# Tuning a minibinder against a VapC family toxin

The target is a bacterial type II toxin-antitoxin system VapC family toxin.

Target sequence: MNLLLDTHTLLWFLADSTKLTTAAKSVIEDPANKRWLSPISLLEIAIKIRIDKLRVAEPFDALFPSSLLMNKIELIPILPRHIAPLTALPMYHRDPFDRLIAATAQADDFVLVSADSAFDRYGLARIW

Starting binder: QFNVKDDPDIMSAFPIIAKSLDDEAKRLMIEYLASIVNDPDYFDDDEQELRAVLYGLKEYLENN

In silico complex, binder last:
């Protein structure tokens, strides 16, 4: 499967957090699957650190991109087909990061690994 | 006030995003960002730092 991790799933996976379900951890760790991240999630992390909504143990540039390489998590190019639908996407998410993630998963048939059940409303495959 | 250019983490993320965009995707992203940062109803009063970062990304893409 081609797995798209949302921002929280990435952070919980890197921290080996108990907030990650057994199902989510199993599919991320399965070598038969490919793990993908939108570059927009890296911007979301930087913003959340800045506004004190997220704490990380290491500086951003020490943690990224090295943690992605170590865990075989690849960055997805942001393609015109991921951006063009955003203006017509139903407003189940107002957050522009989640909207780009949803549009990306729709366009390229990713399986989302996300705790956020609102993604189901776009008709996306989701594991949690 | 919050200045995007003073945040090293945010400033390090912008090139990563820019490198992920071909020329057409960059134009579409600039248009999308403009549509939301210029919409007076899109961002709530407590989301103005987020708006400022997305405005900064738009400017970065326009110049890089």
């Amino acid at each position: 499967m081609n797995l798209l991790l949302d921002t929280h799933t990435l952070l919980w996976f890197l921290a080996d957090s108990t907030k990650l379900t057994t199902a989510a951890k199993s599919v991320i760790e399965d070598p038969a699957n490919k793990r993908w991240l939108s570059p927009i999630s890296l911007l979301e992390i930087a913003i959340k650190i800045r506004i004190d909504k997220l704490r990380v143990a290491e500086p951003f540039d020490a943690l990224f991109p090295s943690s992605l390489l170590m865990n075989k998590i690849e960055l997805i190019p942001i393609l015109p087909r991921h951006i063009a639908p955003l203006t017509a996407l139903p407003m189940y998410h107002r957050d522009p990061f989640d909207r780009l993630i949803a549009a990306t998963a729709q366009a390229d048939d990713f399986v989302l690994v996300s705790a956020d059940s609102a993604f189901d409303r776009y008709g996306l495959a989701r594991i949690w | 006030q919050f200045n995007v250019k003073d945040d090293p983490d945010i400033m390090s993320a912008f090139p990563i995003i820019a490198k992920s965009l071909d020329d057409e995707a960059k134009r579409l992203m600039i248009e999308y960002l403009a549509s939301i940062v210029n919409d007076p109803d899109y961002f709530d009063d407590d989301e103005q730092e987020l708006r400022a970062v997305l405005y900064g990304l738009k400017e970065y893409l326009e110049n890089n």

However plausible they look, all the structures and binding effects here are computed predictions, not measurements.

## Step 1: F2E

The binder's Phe2 sits in the N-terminal loop and rests against target Arg50. Introduced into the binder, F2E improves predicted affinity. Glu2 only grazes Arg50, but binder Glu49 gains a salt bridge to that arginine, and binder Ser12 meets target Phe60. An acid probably suits this positively charged spot, though the benefit may be indirect. This design becomes the running best.

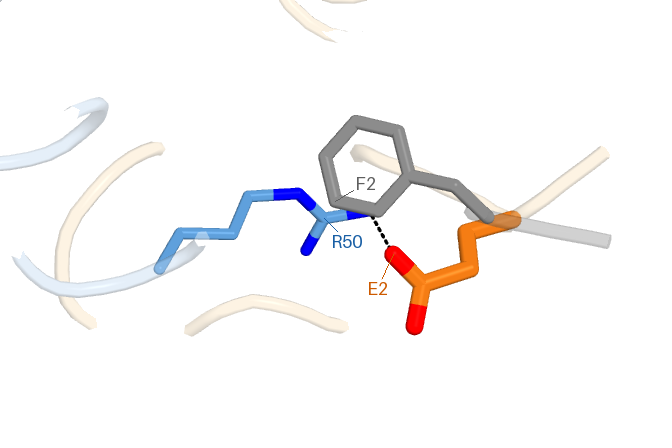
F2E beside target Arg50, with the old side chain in gray, the new one in orange and target residues in blue. Each close-up shows one of several predicted models, with close polar atoms joined by dashes; the description keeps to bonds found in a majority of the models.

## Step 2: D7W and F43R

Both substitutions fall in binder loops, where Asp7 forms a salt bridge with target Arg50 and Phe43 brushes target Arg94. Predicted affinity following the pair turns out much lower. Trp7 still lies against Arg50 but cannot pair with its charge, and Arg43 has no lasting contact. The lost salt bridge is a likely cause, although repulsion between Arg43 and Arg94 could also contribute.

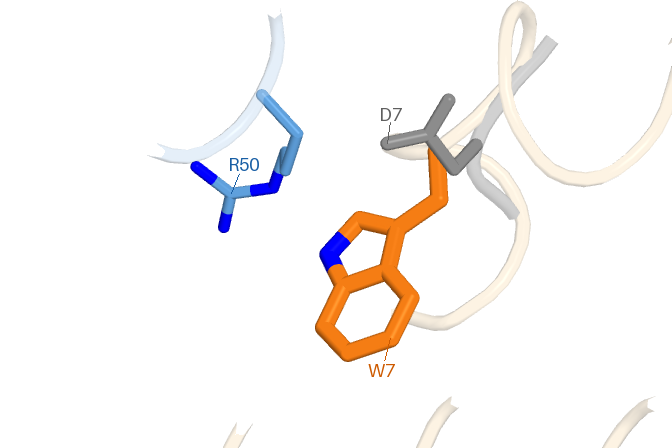
D7W next to target Arg50.

## Step 3: A13W and L28V

Binder Ala13, in helix 1, touches target Leu43, while Leu28, in helix 2, lies on target Pro80 and Ile83. The model's output for this pair is severely impaired binding. Trp13 contacts target Leu42 and Phe60 instead, and binder Asp9 and Ser12 lose their hold on Phe60. Val28 shifts to target Ile83 and Ala84. I suspect the bulky indole crowds its neighbors, but its effect can't be separated from that of the shorter valine.

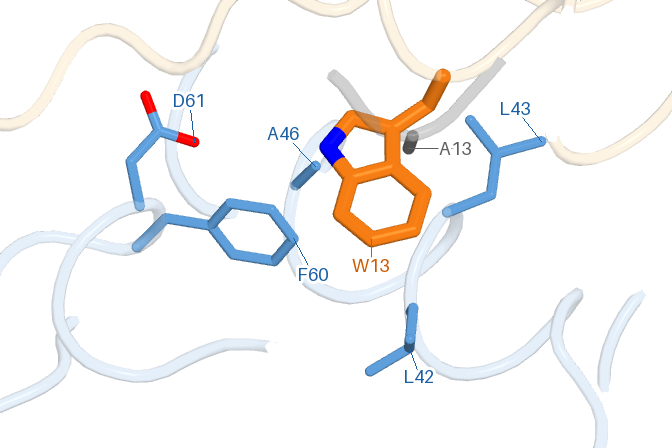
A13W among target Leu42, Leu43, Ala46, Phe60 and Asp61.

## Step 4: E49D

In the binder's helix 3, Glu49 pairs with target Arg50 and leans on target Ile51. I'd call E49D a loser for predicted binding. Asp49 makes no salt bridge and hardly reaches Ile51, and helix 1 loses some packing too. The charge is the same, so the likely problem is reach: aspartate is one methylene shorter.

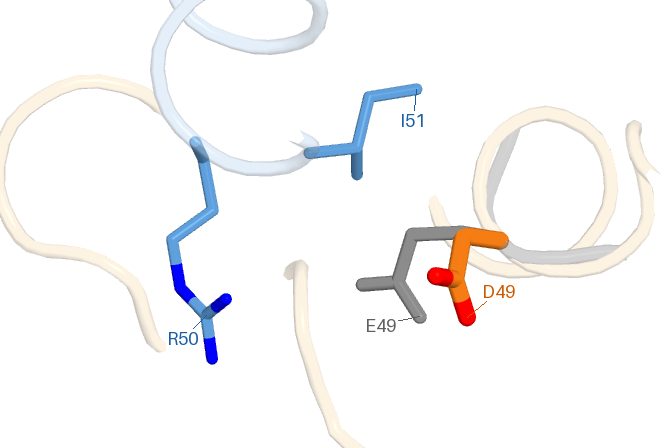
E49D with target Arg50 and Ile51.

## Step 5: E2L

Glu2 of the running best makes only glancing contact with target Arg50. Think of E2L as a downgrade to predicted binding. Leu2 does settle against Arg50, while binder Ile10 loses its contact there. Phenylalanine and leucine both touch the arginine more than glutamate does, yet both fare worse, suggesting that charge matters more than burial here.

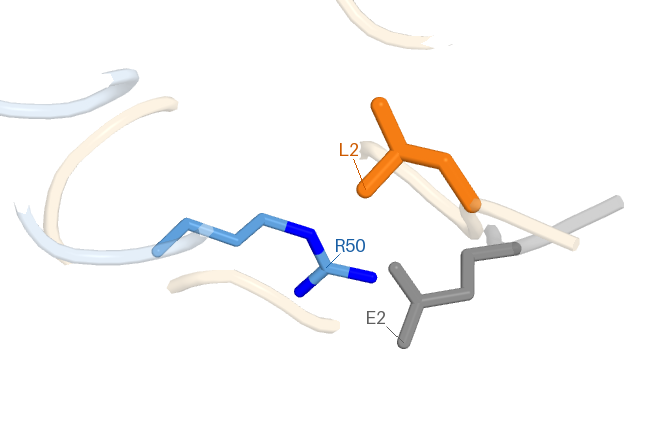
E2L beside target Arg50.

## Step 6: I17W

Binder Ile17, in helix 1, nestles against target Pro39 and Leu43. For I17W, the predicted outcome is a large loss of affinity. Trp17 keeps both partners and adds target Ile78. However, binder Ser20 comes off Pro39, binder Met29 comes off Ile78, and binder Glu49 loses its salt bridge. The ring seems too large to fit without disturbing the surrounding interface.

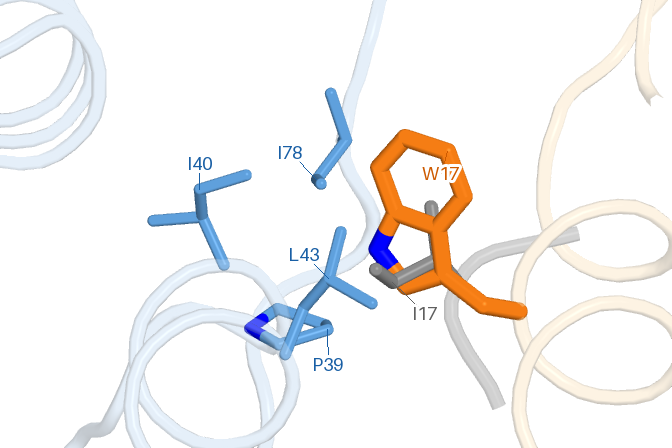
I17W among target Pro39, Ile40, Leu43 and Ile78.

## Step 7: E24D

Glu24, in the binder's helix 2, rests on target Pro80. With E24D introduced, predicted affinity is essentially conserved. The shorter Asp24 only skims the proline, which suggests that this contact contributes little. The running best keeps Glu24.

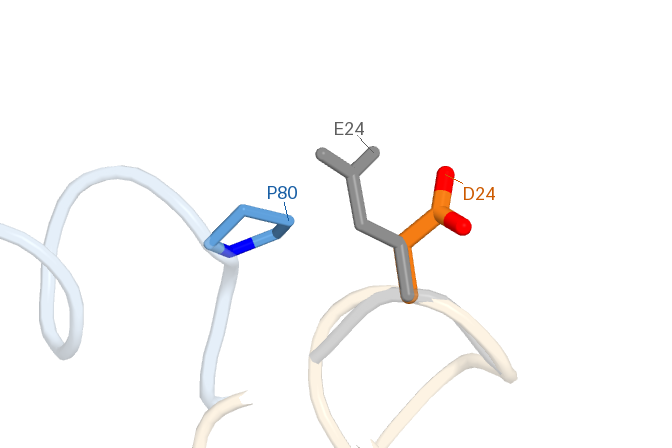
E24D next to target Pro80.

## Step 8: D44E

The binder's loop residue Asp44 has only marginal contact with target Arg94. Computed affinity following D44E turns out about unchanged. Glu44 finds no steady partner, so there was probably little at stake. The running best still carries only F2E.

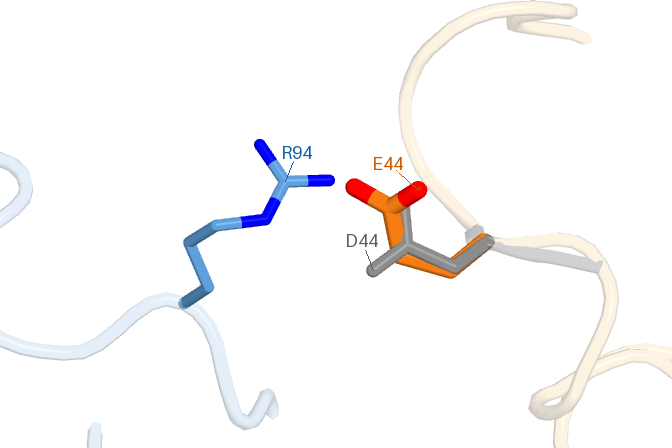
D44E with target Arg94.

## Step 9: A13D and L50F

Binder Ala13 sits on target Leu43, and Leu50, in helix 3, sits on target Phe97. The model reports greatly impaired binding for the pair. Asp13 turns to target Ala46 and forms a salt bridge with target Arg50. Binder Asp9 also bonds to that arginine, abandoning target Ala46 and Phe60, while Phe50 touches target Ile47, Pro96 and Phe97.

New contacts evidently don't guarantee a gain. A charge at a hydrophobic site may pull helix 1 out of place, or the larger ring may fit poorly.

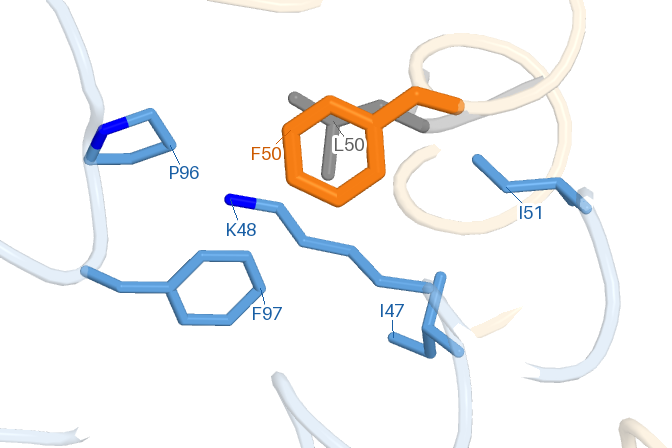
L50F among target Ile47, Ile51, Pro96 and Phe97.

## Step 10: S20I and A25M

Binder Ser20 ends helix 1, touching target Pro39 and sharing a backbone hydrogen bond with target Ile78. Ala25, in helix 2, lies against target Leu79 and Pro80. I'd call this pair a heavy loser for predicted binding. The binder can't be placed reliably on the target, so there are no contacts to interpret. Enlarging two small, close-fitting residues may prevent the surfaces from meeting.

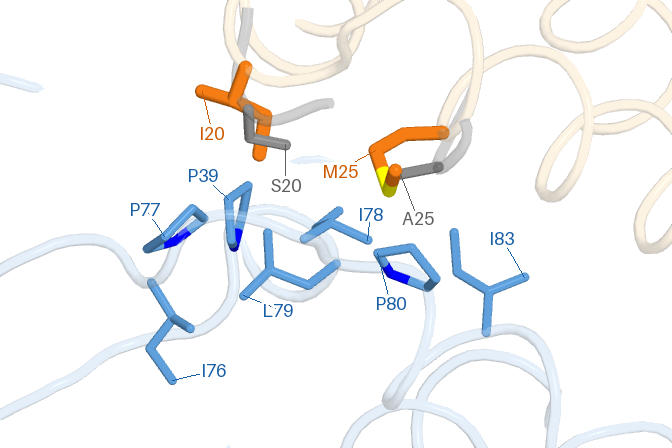
S20I and A25M with target Pro39, Ile78, Leu79 and Pro80.

## Step 11: S20A

Here binder Ser20, the partner of target Pro39 and Ile78, changes alone. Think of S20A as neutral for predicted binding. Ala20 preserves both the packing and the hydrogen bond, which needs only backbone atoms, so the hydroxyl appears dispensable. Ser20 stays in the running best.

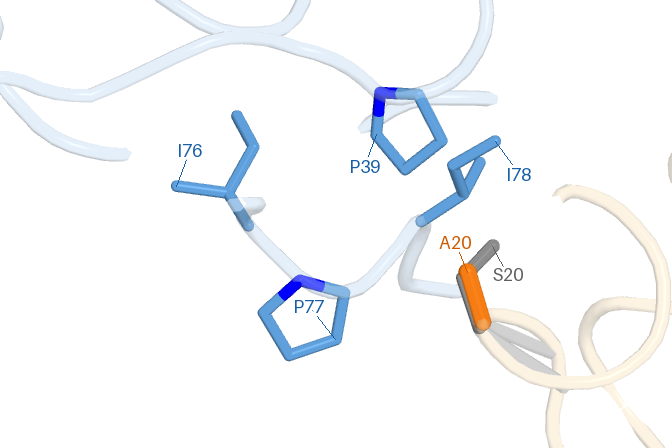
S20A with target Pro39, Ile76, Pro77 and Ile78.

## Step 12: N3Q and E47D

In the binder's loops, Asn3 lightly touches target Arg50, and Glu47 does the same with target Arg94. The predicted outcome of these substitutions is a loss of affinity. Gln3 remains peripheral, Asp47 has no stable contact, and binder Ile10 slips off Arg50. A shorter acid might attract Arg94 less, but such faint contacts don't explain the result well.

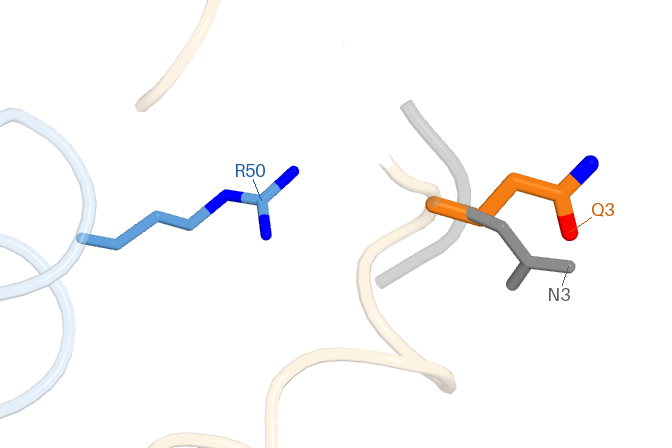
N3Q near target Arg50.

## Step 13: I17S

This step returns to binder Ile17, which covers target Pro39 and Leu43. Introducing I17S compromises predicted affinity. Ser17 holds neither partner, and contacts shift elsewhere: binder Phe14 reaches target Ile78, while binder Asp7 and Ile10 stop packing against target Arg50. With serine apparently too small and polar, and tryptophan too big, the site seems to prefer a medium-sized hydrophobic residue.

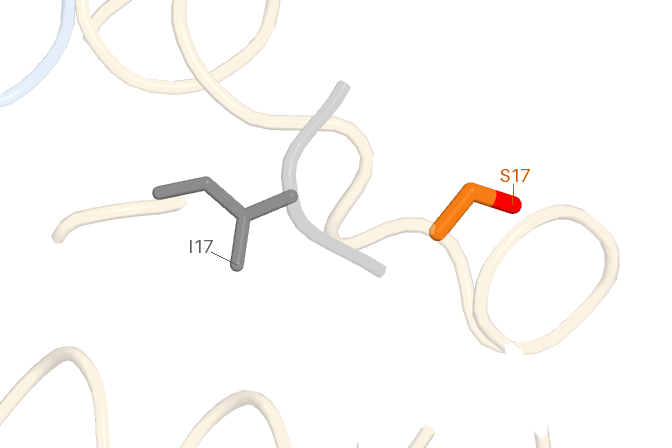
I17S, with the old binder laid onto the new pose and no target residue close enough to draw.

## Step 14: L54H

Leu54, in the binder's helix 3, presses against target Phe97. Modelled affinity following L54H turns out far lower. His54 touches both Phe97 and target Pro96, so lost contacts aren't the explanation. More likely, burying a polar imidazole on this hydrophobic patch costs hydrogen bonds to water that the target can't replace.

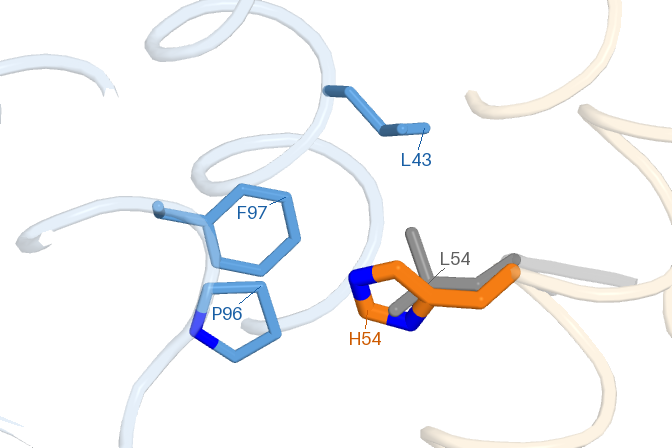
L54H with target Leu43, Pro96 and Phe97.

## Step 15: E49N

Binder Glu49 still bridges to target Arg50 and contacts target Ile51. The model's verdict on E49N is impaired binding. Asn49 keeps Ile51 but has no charge for the salt bridge, and helix 1 again sheds some contacts. Together with E49D, this suggests that the position needs both glutamate's charge and its length.

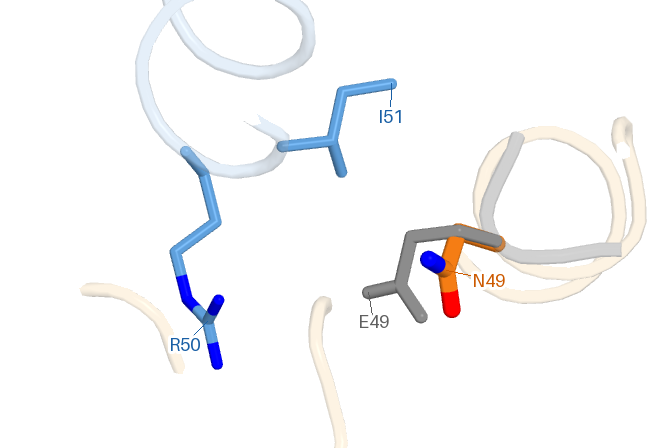
E49N beside target Arg50 and Ile51.

## Step 16: D9N and Y32W

Binder Asp9, in helix 1, lies against target Ala46 and Phe60, and Tyr32, in helix 2, against target Leu86. I'd call this pair a winner for predicted binding. Asn9 keeps the same partners, while Trp32 spans Leu86 and target Pro96. A neutral amide may suit its nonpolar neighbors better, and the indole may cover more hydrophobic surface, but neither substitution is tested alone. Both join the running best.

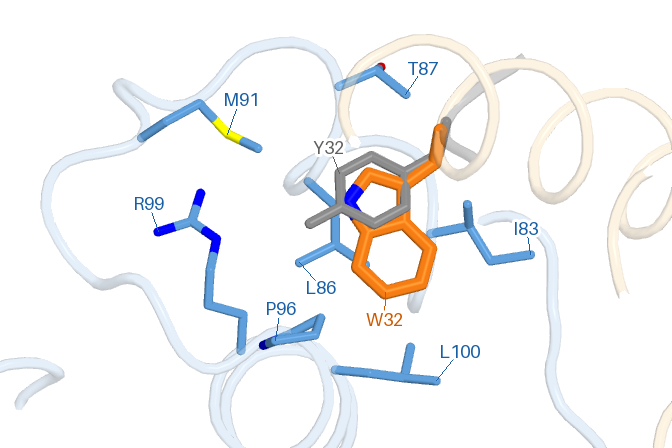
Y32W among target Ile83, Leu86, Pro96 and Arg99.

## What this target wants from a binder

The best design overall carries F2E, D9N and Y32W, and is predicted to bind far better than the start, with a confidently modelled interface.

Final binder: QENVKDDPNIMSAFPIIAKSLDDEAKRLMIEWLASIVNDPDYFDDDEQELRAVLYGLKEYLENN

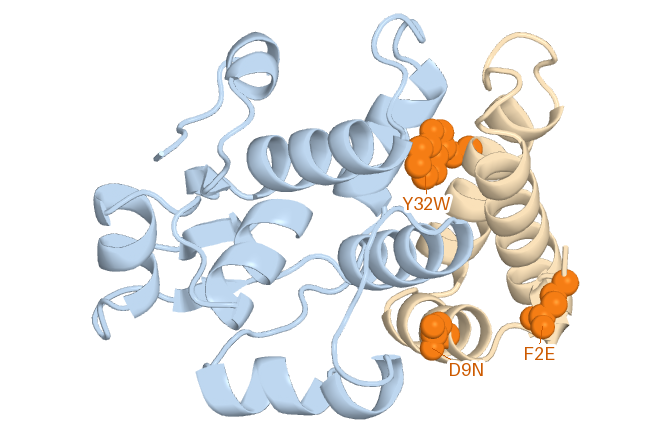
The final complex, with the target in pale blue, the binder in pale orange and side chains that differ from the start as orange spheres.

The predictions favor a closely fitted hydrophobic face across the binder's three helices. In helix 1, that means a small Ala13 on target Leu43 and a medium-sized Ile17 on target Pro39 and Leu43. Serine or alanine at binder position 20 supports the backbone bond to target Ile78. In helix 2, Ala25, Leu28 and Met29 cover the target from Ile78 to Ile83, and position 32 has room for a large aromatic. In helix 3, Leu50 and Leu54 supply aliphatic packing against target Phe97.

Around target Arg50, the predictions favor acids: binder Asp7 and Glu49 form salt bridges, and Glu2 adds a hydrogen bond through its backbone in the final model. Target Arg94 is held by hydrogen bonds from binder Asp41 and Tyr42, while binder positions 24 and 44 accept either acid.

The predictions argue against shortening or neutralizing binder Glu49, putting a hydrophobic residue at position 2, placing polar residues at 17 or 54, and adding much bulk at 17. Replacing binder Asp7 or enlarging Ala13, Ser20 or Ala25 also looks risky, although that evidence comes only from paired substitutions.